# Minibinder mutations against a pilus chaperone

The target was a fimbria/pilus periplasmic chaperone from Providencia stuartii.

Target sequence: MKKIFATILSSFLLIVSTNVHASFQLETMTVILDAGEGRKVFNVKNTGNSPILLSTKVEELDGSTKLAGDIMISPPIVRIEPQQSQQINFILKKGVDISDEVILKASFQGIGASKENVTKMPIRQDVAMLVSPANMKVSQTPWDTLSVSQKIIS

Starting binder, the first incumbent: SSSRRRYYEVAIVFKYKDDDGRTRYVTIELTVELEDPDEEVEIDVSATDDIEYEAVMFNMRLIAAD

Structure prediction before any mutation:
């Protein structure tokens, strides 16, 4: 078994061995920032075996309200050791007053370390950021108004 | 048969107007299980009220395999 695996894998190991993936897990699939609190602490975990350099950005979502310039990120770039988590702070600038919920895009990009001369391939994960006005909480009960079903199509 | 079952977490963000005419968002999250890479999943979302909802963002991530 292993000898057969080794023979086949030596052909594909050159492909696999040339890829070092930054692997990280976001706390949630949506970042919710309450303007009344003005700050959201968001955890990112390095699930890989090598350190990563994580870059975090907030961008406008096309066709939506422009608010990204009012979101501060601390730290915007951080090293995360293997199997450790880091907190990313999203901070709404003081004096920003919104009456509608605003959708933005939070982008997380990780680059892993390599022990060999291989091309590093960054991994990017984009999620929605929802900014809610003070006294208007993002719904925690979507099932009150939306019914969801799924069907396997073969 | 060899199983290549994979579990995904899916999030769909919907935009709507509330009773005061303000823009709001609601997120639906669900787990999708695919046994075969050729399988497709149809996700149907319908409103239980009279509000018009618009899907504005879809995200999916692998959370478990095999």
């Amino acid at each position: 078994m292993k000898k057969i695996f080794a023979t086949i894998l030596s052909s594909f190991l050159l492909i696999v061995s040339t890829n070092v993936h930054a692997s990280f897990q976001l706390e949630t699939m949506t970042v919710i920032l309450d303007a009344g609190e003005g700050r959201k602490v968001f955890n990112v975990k390095n699930t890989g075996n090598s350190p990563i350099l994580l870059s975090t950005k907030v961008e406008e979502l096309d066709g939506s309200t422009k608010l990204a310039g009012d979101i501060m990120i601390s730290p915007p770039i951080v090293r995360i050791e293997p199997q450790q988590s880091q907190q990313i702070n999203f901070i709404l600038k003081k004096g920003v007053d919104i009456s509608d919920e605003v959708i933005l895009k939070a982008s997380f990009q990780g680059i892993g370390a390599s022990k060999e001369n291989v091309t590093k391939m960054p991994i990017r994960q984009d999620v929605a950021m929802l900014v809610s006005p003070a006294n208007m909480k993002v719904s925690q009960t979507p099932w009150d108004t939306l019914s969801v079903s799924q069907k396997i199509i073969s | 048969s060899s199983s290549r079952r994979r579990y995904y977490e899916v999030a769909i963000v919907f935009k709507y107007k509330d009773d005061d005419g303000r823009t709001r968002y609601v997120t639906i999250e669900l787990t999708v299980e695919l046994e075969d890479p050729d399988e497709e999943v149809e996700i149907d979302v319908s409103a239980t009220d009279d509000i018009e909802y618009e899907a504005v963002m879809f995200n999916m991530r692998l959370i478990a395999a095999d």

Every structure and every change in binding described here was computed by a model; none was measured.

## L34P and Y53T

Introducing L34P and Y53T into the binder was predicted to decrease its affinity for the target. L34, in the binder's second strand, had only brushed the target's I152, and P34 held no lasting contact. Y53, in a loop, had packed against the target's L146; T53 rested on W143 instead. Nearby, the binder's I28 lost P142 and V148. Threonine is much smaller than tyrosine and has no ring, which may have cost apolar contact, but the two mutations were not separated. The starting binder remained the incumbent.

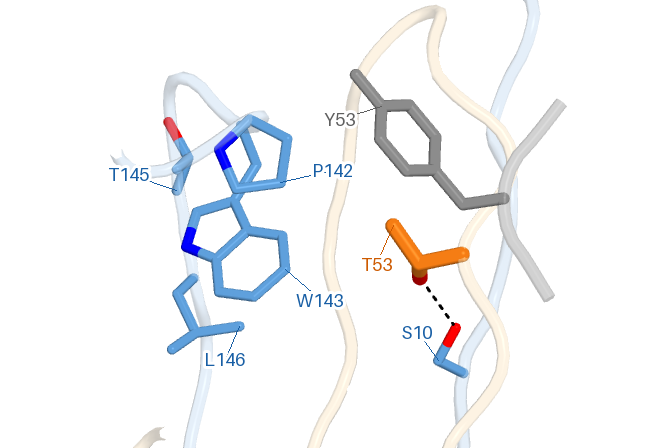
Close-up of Y53T near the target's S10, P142, W143, T145 and L146, with the old side chain in gray, the new one in orange and the target's residues in blue. Each close-up shows one of several predicted models, with close polar atoms joined by dashes; the discussion ignores those that don't recur across predictions.

## V13T and E40R

The V13T and E40R design was scored against the incumbent, and its predicted binding was judged better. V13, in the first strand, had lightly touched the target's I103, A128 and L130; T13 settled on I103. At position 40, in the third strand, the backbone pairing with the target's I153 survived the switch from negative glutamate to positive arginine. Elsewhere the model dropped a salt bridge between the binder's R24 and the target's E101, so the contacts do not really explain the gain. T13 and R40 were carried forward together in the new incumbent.

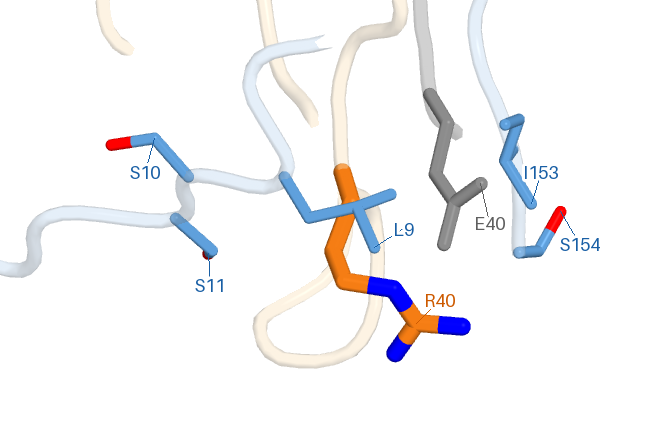
Close-up of E40R near the target's L9, S10, S11, I153 and S154.

## E33D and V56Q

With E33D and V56Q, predicted binding came out about equal to the incumbent's. Both residues sat at the margin. E33, in the second strand, grazed the target's I152, and D33 grazed Q150 as well. V56, in the fourth strand, lightly touched L61 and I103; Q56 added a faint touch on S64. The binder shifted its pose, regaining the R24 salt bridge to E101 but losing the Y53 hydrogen bond to T145. Aspartate keeps glutamate's negative charge, which may be why position 33 took the change quietly. The incumbent stayed as it was.

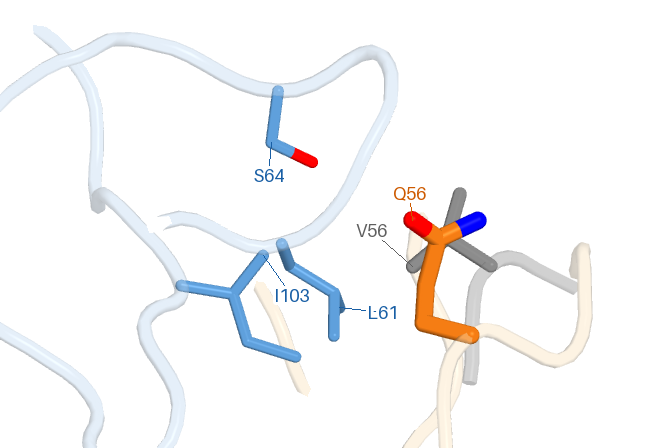
Close-up of V56Q near the target's L61, S64 and I103.

## V26I and E42Y

Consider V26I with E42Y, which was predicted to leave binding about the same. V26, in the second strand, had packed on the target's P142, W143 and L146; I26 kept the first and last of these. E42, in the third strand, had leaned on T7 and I153 while its backbone paired with K151. Y42 gave up T7 but kept I153 and the backbone pairing. Isoleucine is only slightly larger than valine and just as apolar, so a mild effect there seems reasonable. Neither mutation was adopted.

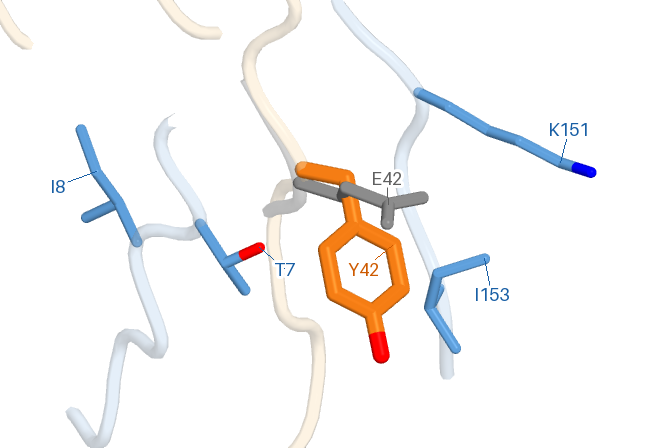
Close-up of E42Y near the target's T7, I8, K151 and I153.

## Y25I and E52Y

For Y25I plus E52Y, the prediction was a binder far looser than the incumbent. Y25, in the second strand, had packed on the target's E101, V102, I103 and L130. I25 lost V102, though its backbone hydrogen bond to E101 remained. In a loop, E52 had formed a salt bridge with the target's K2, and Y52 found no lasting partner. The pose shifted too. One mutation removed an aromatic ring and the other a negative charge facing a lysine; either could plausibly have hurt, and this design cannot say which did. The incumbent held.

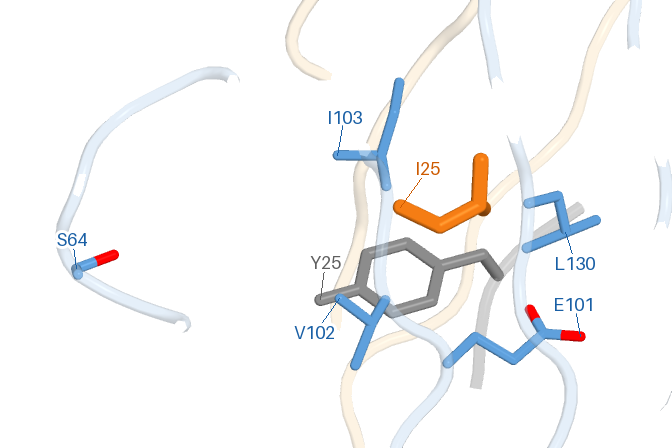
Close-up of Y25I near the target's S64, E101, V102, I103 and L130.

## R22K and V32H

Introducing R22K and V32H into the binder was predicted to decrease its affinity for the target. Both sit in the second strand. R22 had packed on the target's M136, whereas K22 only skimmed S99 and D100. V32 had grazed Q150, and H32 packed on I152. As the pose moved, the binder also lost E9's contact with M29 and the hydrogen bond from T31's backbone to Q150. Lysine keeps arginine's positive charge, so charge alone probably does not account for the loss. The incumbent was unchanged.

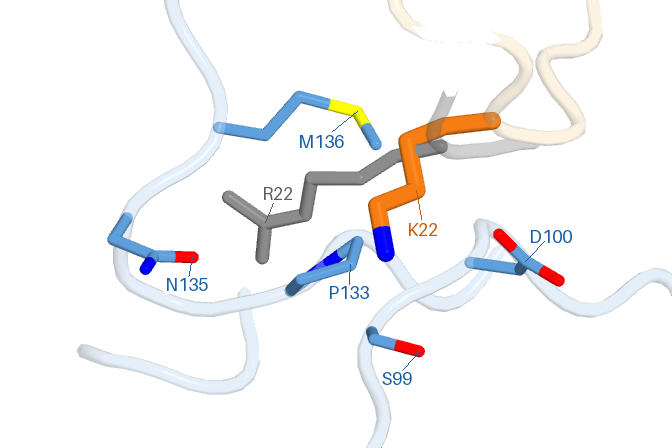
Close-up of R22K near the target's S99, D100, P133, N135 and M136.

## V41Y and E52Y

The V41Y and E52Y design was scored against the incumbent, and its predicted binding was judged worse. V41, in the third strand, had packed on the target's I152; Y41 kept that and added L14. E52Y again erased the salt bridge to K2 and left Y52 without a steady contact. So the design gained a contact at one site and lost a charge pair at the other. The lost pair is the likelier culprit, an inference that fits the earlier E52Y design, although both times a second mutation came along. Nothing was carried forward.

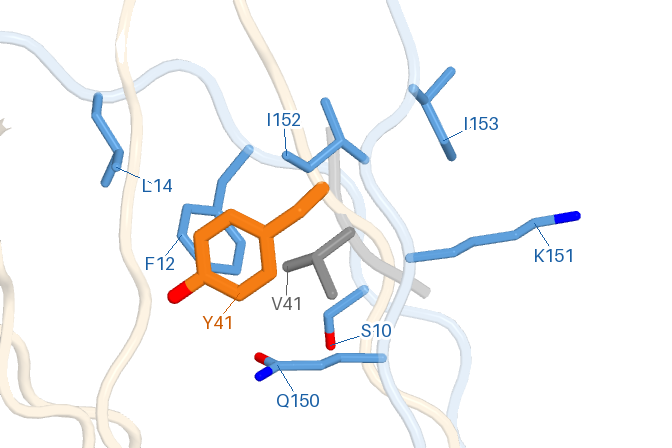
Close-up of V41Y near the target's S10, F12, L14, Q150, K151, I152 and I153.

## T31S and D38F

With T31S and D38F, predicted binding came out about equal to the incumbent's. T31, in the second strand, gave the target's Q150 a hydrogen bond from its backbone, and S31 did the same. D38, in a loop, had brushed I153 and S154; F38 did no more than that, despite its large ring. The pose shifted somewhat. Because the contact at position 31 comes from the backbone, trimming the side chain plausibly mattered little. The incumbent stayed put.

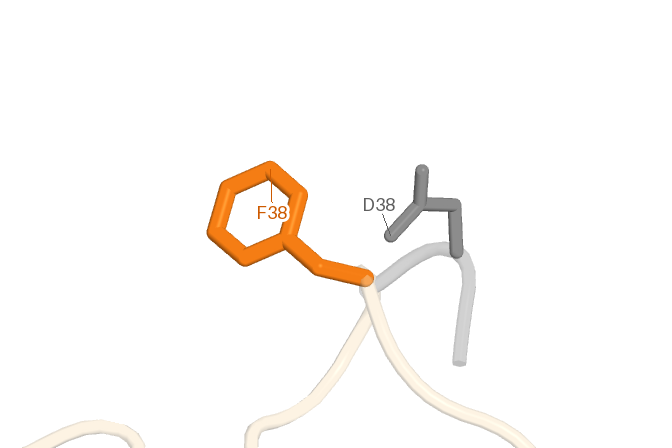
Close-up of D38F, with no target residue close enough to be drawn.

## E42D and M57L

Consider E42D with M57L, which was predicted to make binding far worse. D42 kept its backbone pairing with the target's K151 and its packing on I153, but lost T7. M57, in the fourth strand, had packed on I103, K105, V127 and A128; L57 held only A128 from that group and picked up L13. T13 also came off I103. Since Y42 had earlier lost T7 at no clear cost, suspicion falls on position 57, where leucine is shorter than methionine. That remains an inference, because the mutations came as a pair. The incumbent was kept.

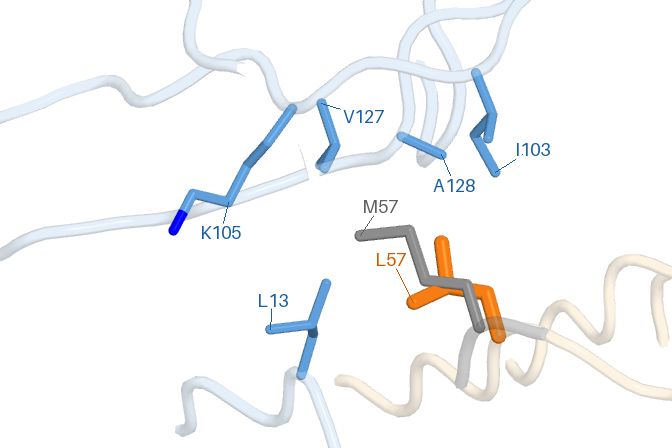
Close-up of M57L near the target's L13, I103, K105, V127 and A128.

## R40V and D49Y

For R40V plus D49Y, the prediction was again a binder far looser than the incumbent. In the incumbent, R40's backbone paired with the target's I153, and D49, in a loop, packed on T145. For the new design the model could not place the binder reliably, so there are no trustworthy new contacts to compare. R40V removes a positive charge and D49Y a negative one, but the contacts cannot tell us which change mattered, or why. R40 and D49 both stayed.

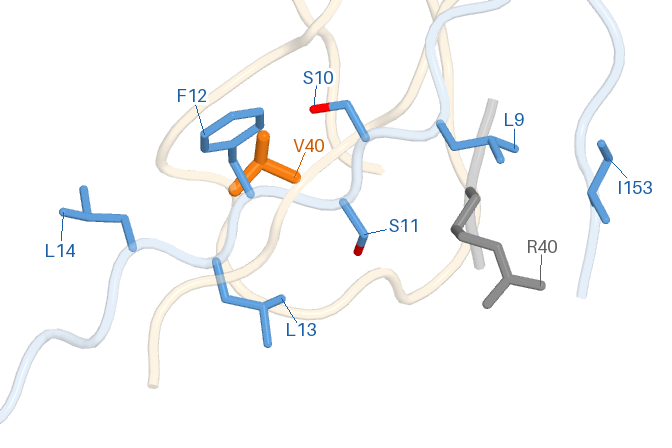
Close-up of R40V, with the variant laid onto the earlier design's pose, near the target's L9, S10, S11, F12, L13, L14 and I153.

## T48S and V56A

Introducing T48S and V56A into the binder was predicted to leave its affinity for the target about unchanged. T48, in a loop, paired with the target's T145 through its backbone, and its side chain also hydrogen-bonded to T145's backbone. S48 kept both bonds and lost only the packing. A56 touched L61 and I103 as lightly as V56 had. Serine retains threonine's hydroxyl, which probably explains why the bonds survived. The incumbent did not change.

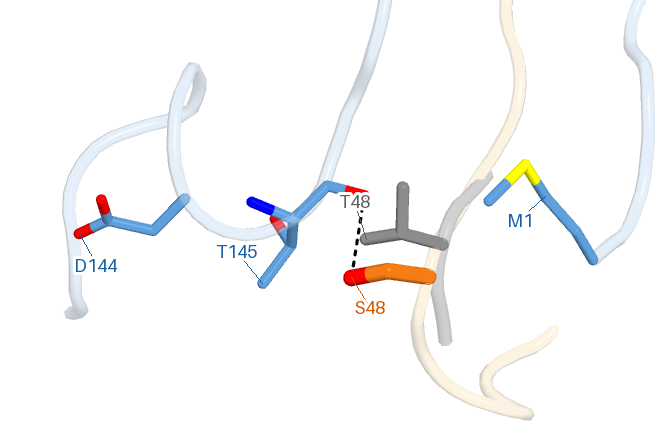
Close-up of T48S near the target's M1, D144 and T145.

## E29W and M57L

The E29W and M57L design was scored against the incumbent, and its predicted binding was judged far worse. E29, in the second strand, had grazed the target's M29 and T30; W29 packed on W143 instead. L57 kept A128 but lost I103, K105 and V127. A new contact between two aromatic residues did not rescue the design. M57L was now common to two heavy predicted losses with different partners, which strengthens the case against leucine there without isolating it. The incumbent kept E29 and M57.

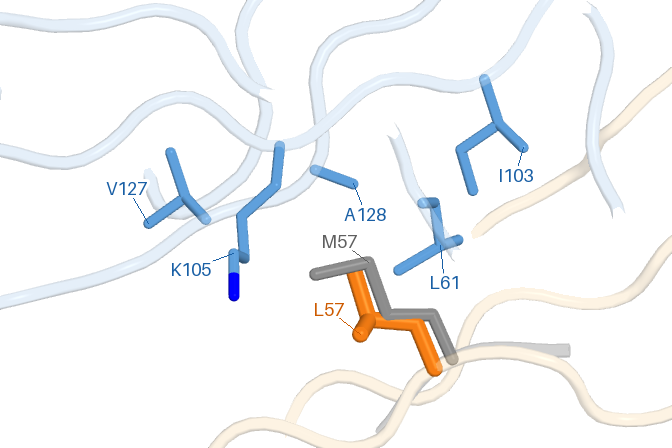
Close-up of M57L near the target's L61, I103, K105, V127 and A128.

## L30A and A47L

With L30A and A47L, predicted binding came out weaker than the incumbent's. L30, in the second strand, had lightly touched the target's V148 and Q150, and the smaller A30 packed on V148. A47, in the third strand, had paired with K2 through its backbone; L47 lost that and merely brushed T145. The pose shifted, and the binder's F14 came away from L146. Leucine's extra bulk may have disturbed the fit at position 47, though L30A could have contributed. Neither mutation was kept.

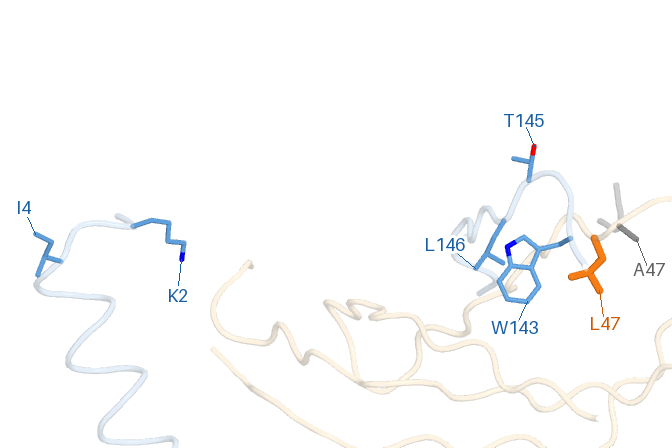
Close-up of A47L near the target's K2, I4, W143, T145 and L146.

## Y8W and E9V

Consider Y8W with E9V, which was predicted to worsen binding. Both sit in the first strand. Y8 had barely reached the target's L13 and L14, while W8 packed on V16 and V20. E9 had packed on M29, and so did V9. The pose shifted and V41 lost I152. On paper the mutated positions lost little, so the contacts do not explain this result well. The incumbent stood.

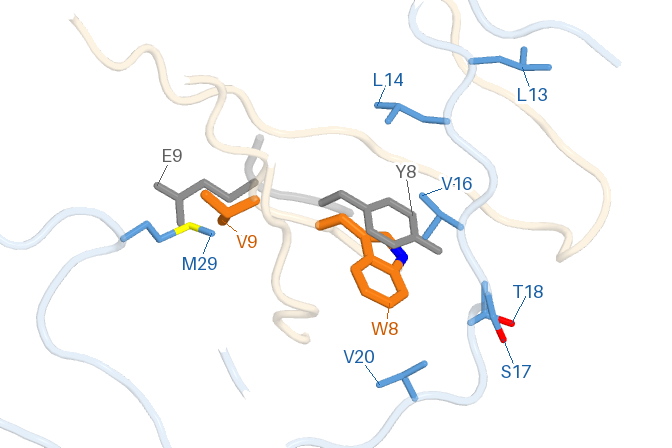
Close-up of Y8W and E9V near the target's L13, L14, V16, S17, T18, V20 and M29.

## T27V and M57F

For T27V plus M57F, the prediction was a binder tighter than the incumbent. T27, in the second strand, had lightly touched the target's T30, L130 and W143; V27 traded W143 for P142, just as lightly. M57 had packed on I103, K105, V127 and A128. F57 let go of I103 but gained L61 and D126. The R24 salt bridge to E101 also returned. Phenylalanine's broad apolar ring may suit this patch, though T27V shares the credit. The new incumbent carried T13, V27, R40 and F57.

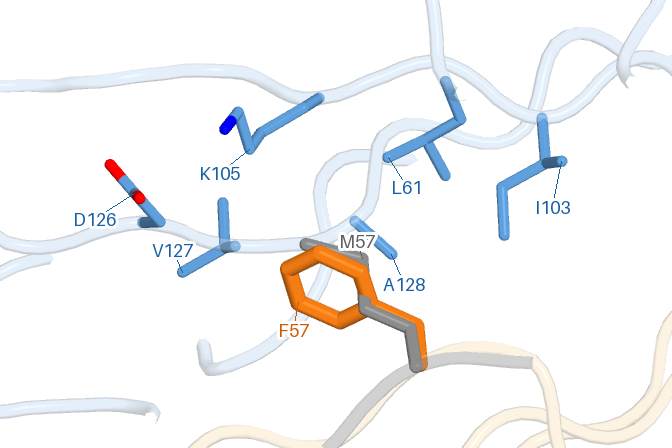
Close-up of M57F near the target's L61, I103, K105, D126, V127 and A128.

## V10I and A47L

Introducing V10I and A47L into the binder was predicted to decrease its affinity for the target. V10, in the first strand, had grazed the target's M29, and I10 grazed V16 too. L47 this time packed on L146 and paired with S10 through its backbone. Yet the pose shifted, F14 lost L146, and I28 lost P142 and V148. F14 had also left L146 in the earlier A47L design, so the larger side chain may be displacing its neighbors. The incumbent remained.

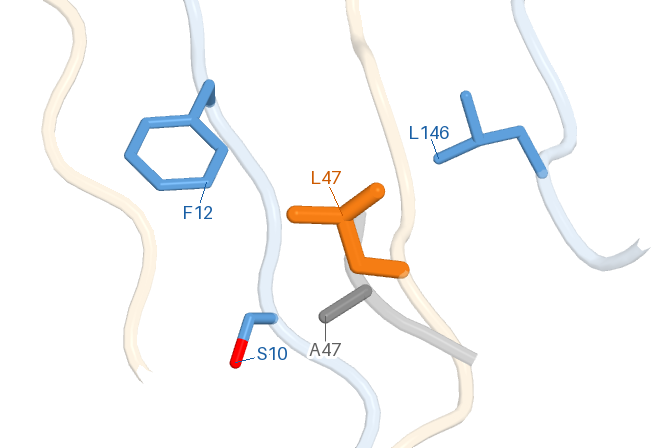
Close-up of A47L, with the old binder laid onto the new pose, near the target's S10, F12 and L146.

## R24N and F57L

The R24N and F57L design was scored against the incumbent, and its predicted binding was judged far worse. R24, in the second strand, had formed a salt bridge with the target's E101, hydrogen-bonded to K137's backbone and packed on M136. N24 kept only M136. L57 held I103 and A128 but lost L61, K105, D126 and V127. Asparagine carries no charge, so it cannot replace the salt bridge; how much of the loss belongs to each site is unknown. R24 and F57 stayed.

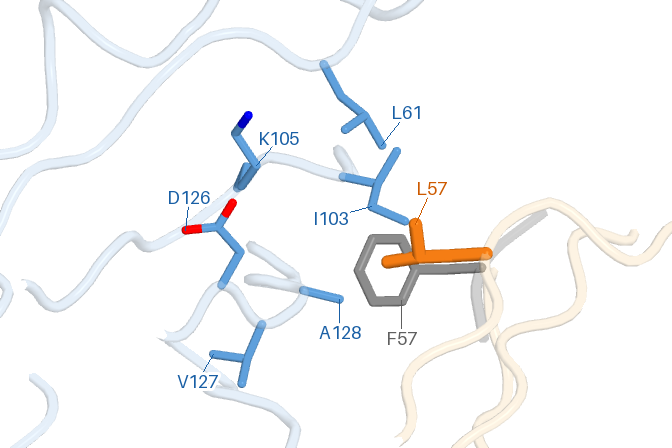
Close-up of F57L near the target's L61, I103, K105, D126, V127 and A128.

## I28Q and R61W

With I28Q and R61W, predicted binding came out weaker than the incumbent's. I28, in the second strand, had packed on the target's P142, L146 and V148; Q28 lost P142. R61, in the fourth strand, had hydrogen-bonded to L26's backbone and packed on M29. W61 gave up that bond while packing on L26, T28 and M29. Glutamine is polar and its neighbors here are largely apolar, a plausible mismatch, but R61W may have mattered as well. The incumbent was left standing.

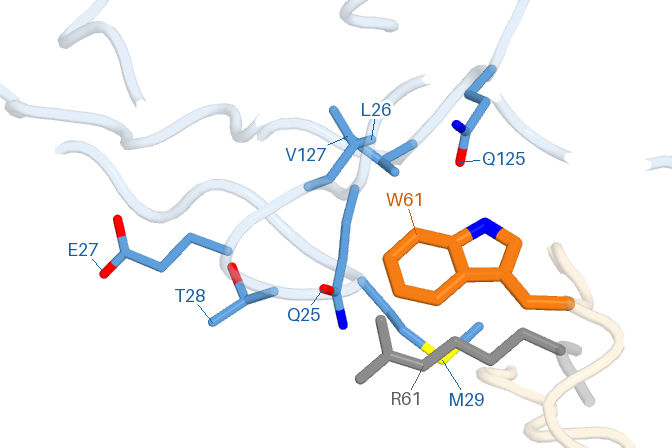
Close-up of R61W near the target's Q25, L26, E27, T28, M29, Q125 and V127.

## The best design

The overall best was the starting binder with V13T, T27V, E40R and M57F, predicted to bind far better than the start.

Final binder sequence: SSSRRRYYEVAITFKYKDDDGRTRYVVIELTVELEDPDERVEIDVSATDDIEYEAVFFNMRLIAAD

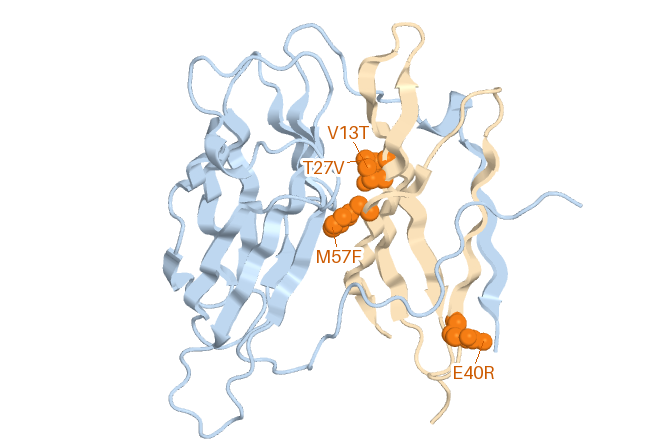
The whole final complex, with the target in pale blue, the binder in pale orange and the side chains that differ from the start as orange spheres.

## What this target wants from a binder

The predictions favor a binder whose third strand pairs, backbone to backbone, with the target's stretch from S147 to I153, while its second strand lies along E101 and the apolar group P142, L146 and V148. Position 28 calls for an apolar side chain, and position 26 accepted either valine or isoleucine. Position 25 is best left as tyrosine, and position 24 as arginine, facing E101.

At position 57, the predictions favor a large aromatic side chain against V127 and A128. Leucine there appeared in three designs, all predicted far worse, though never alone. Arginine at 40 came with a gain and valine with a heavy loss, again in company. Keep position 47 small, keep arginine at 61, and be wary of replacing the glutamate at 52, even though its bridge to K2 is not among the final design's confident contacts.

Positions 31, 33, 38, 48 and 56 tolerated the changes tried, so they offer some freedom. Above all, avoid judging a mutation by added contacts alone: Y41, W8 and W29 all gained some, in designs predicted to bind worse.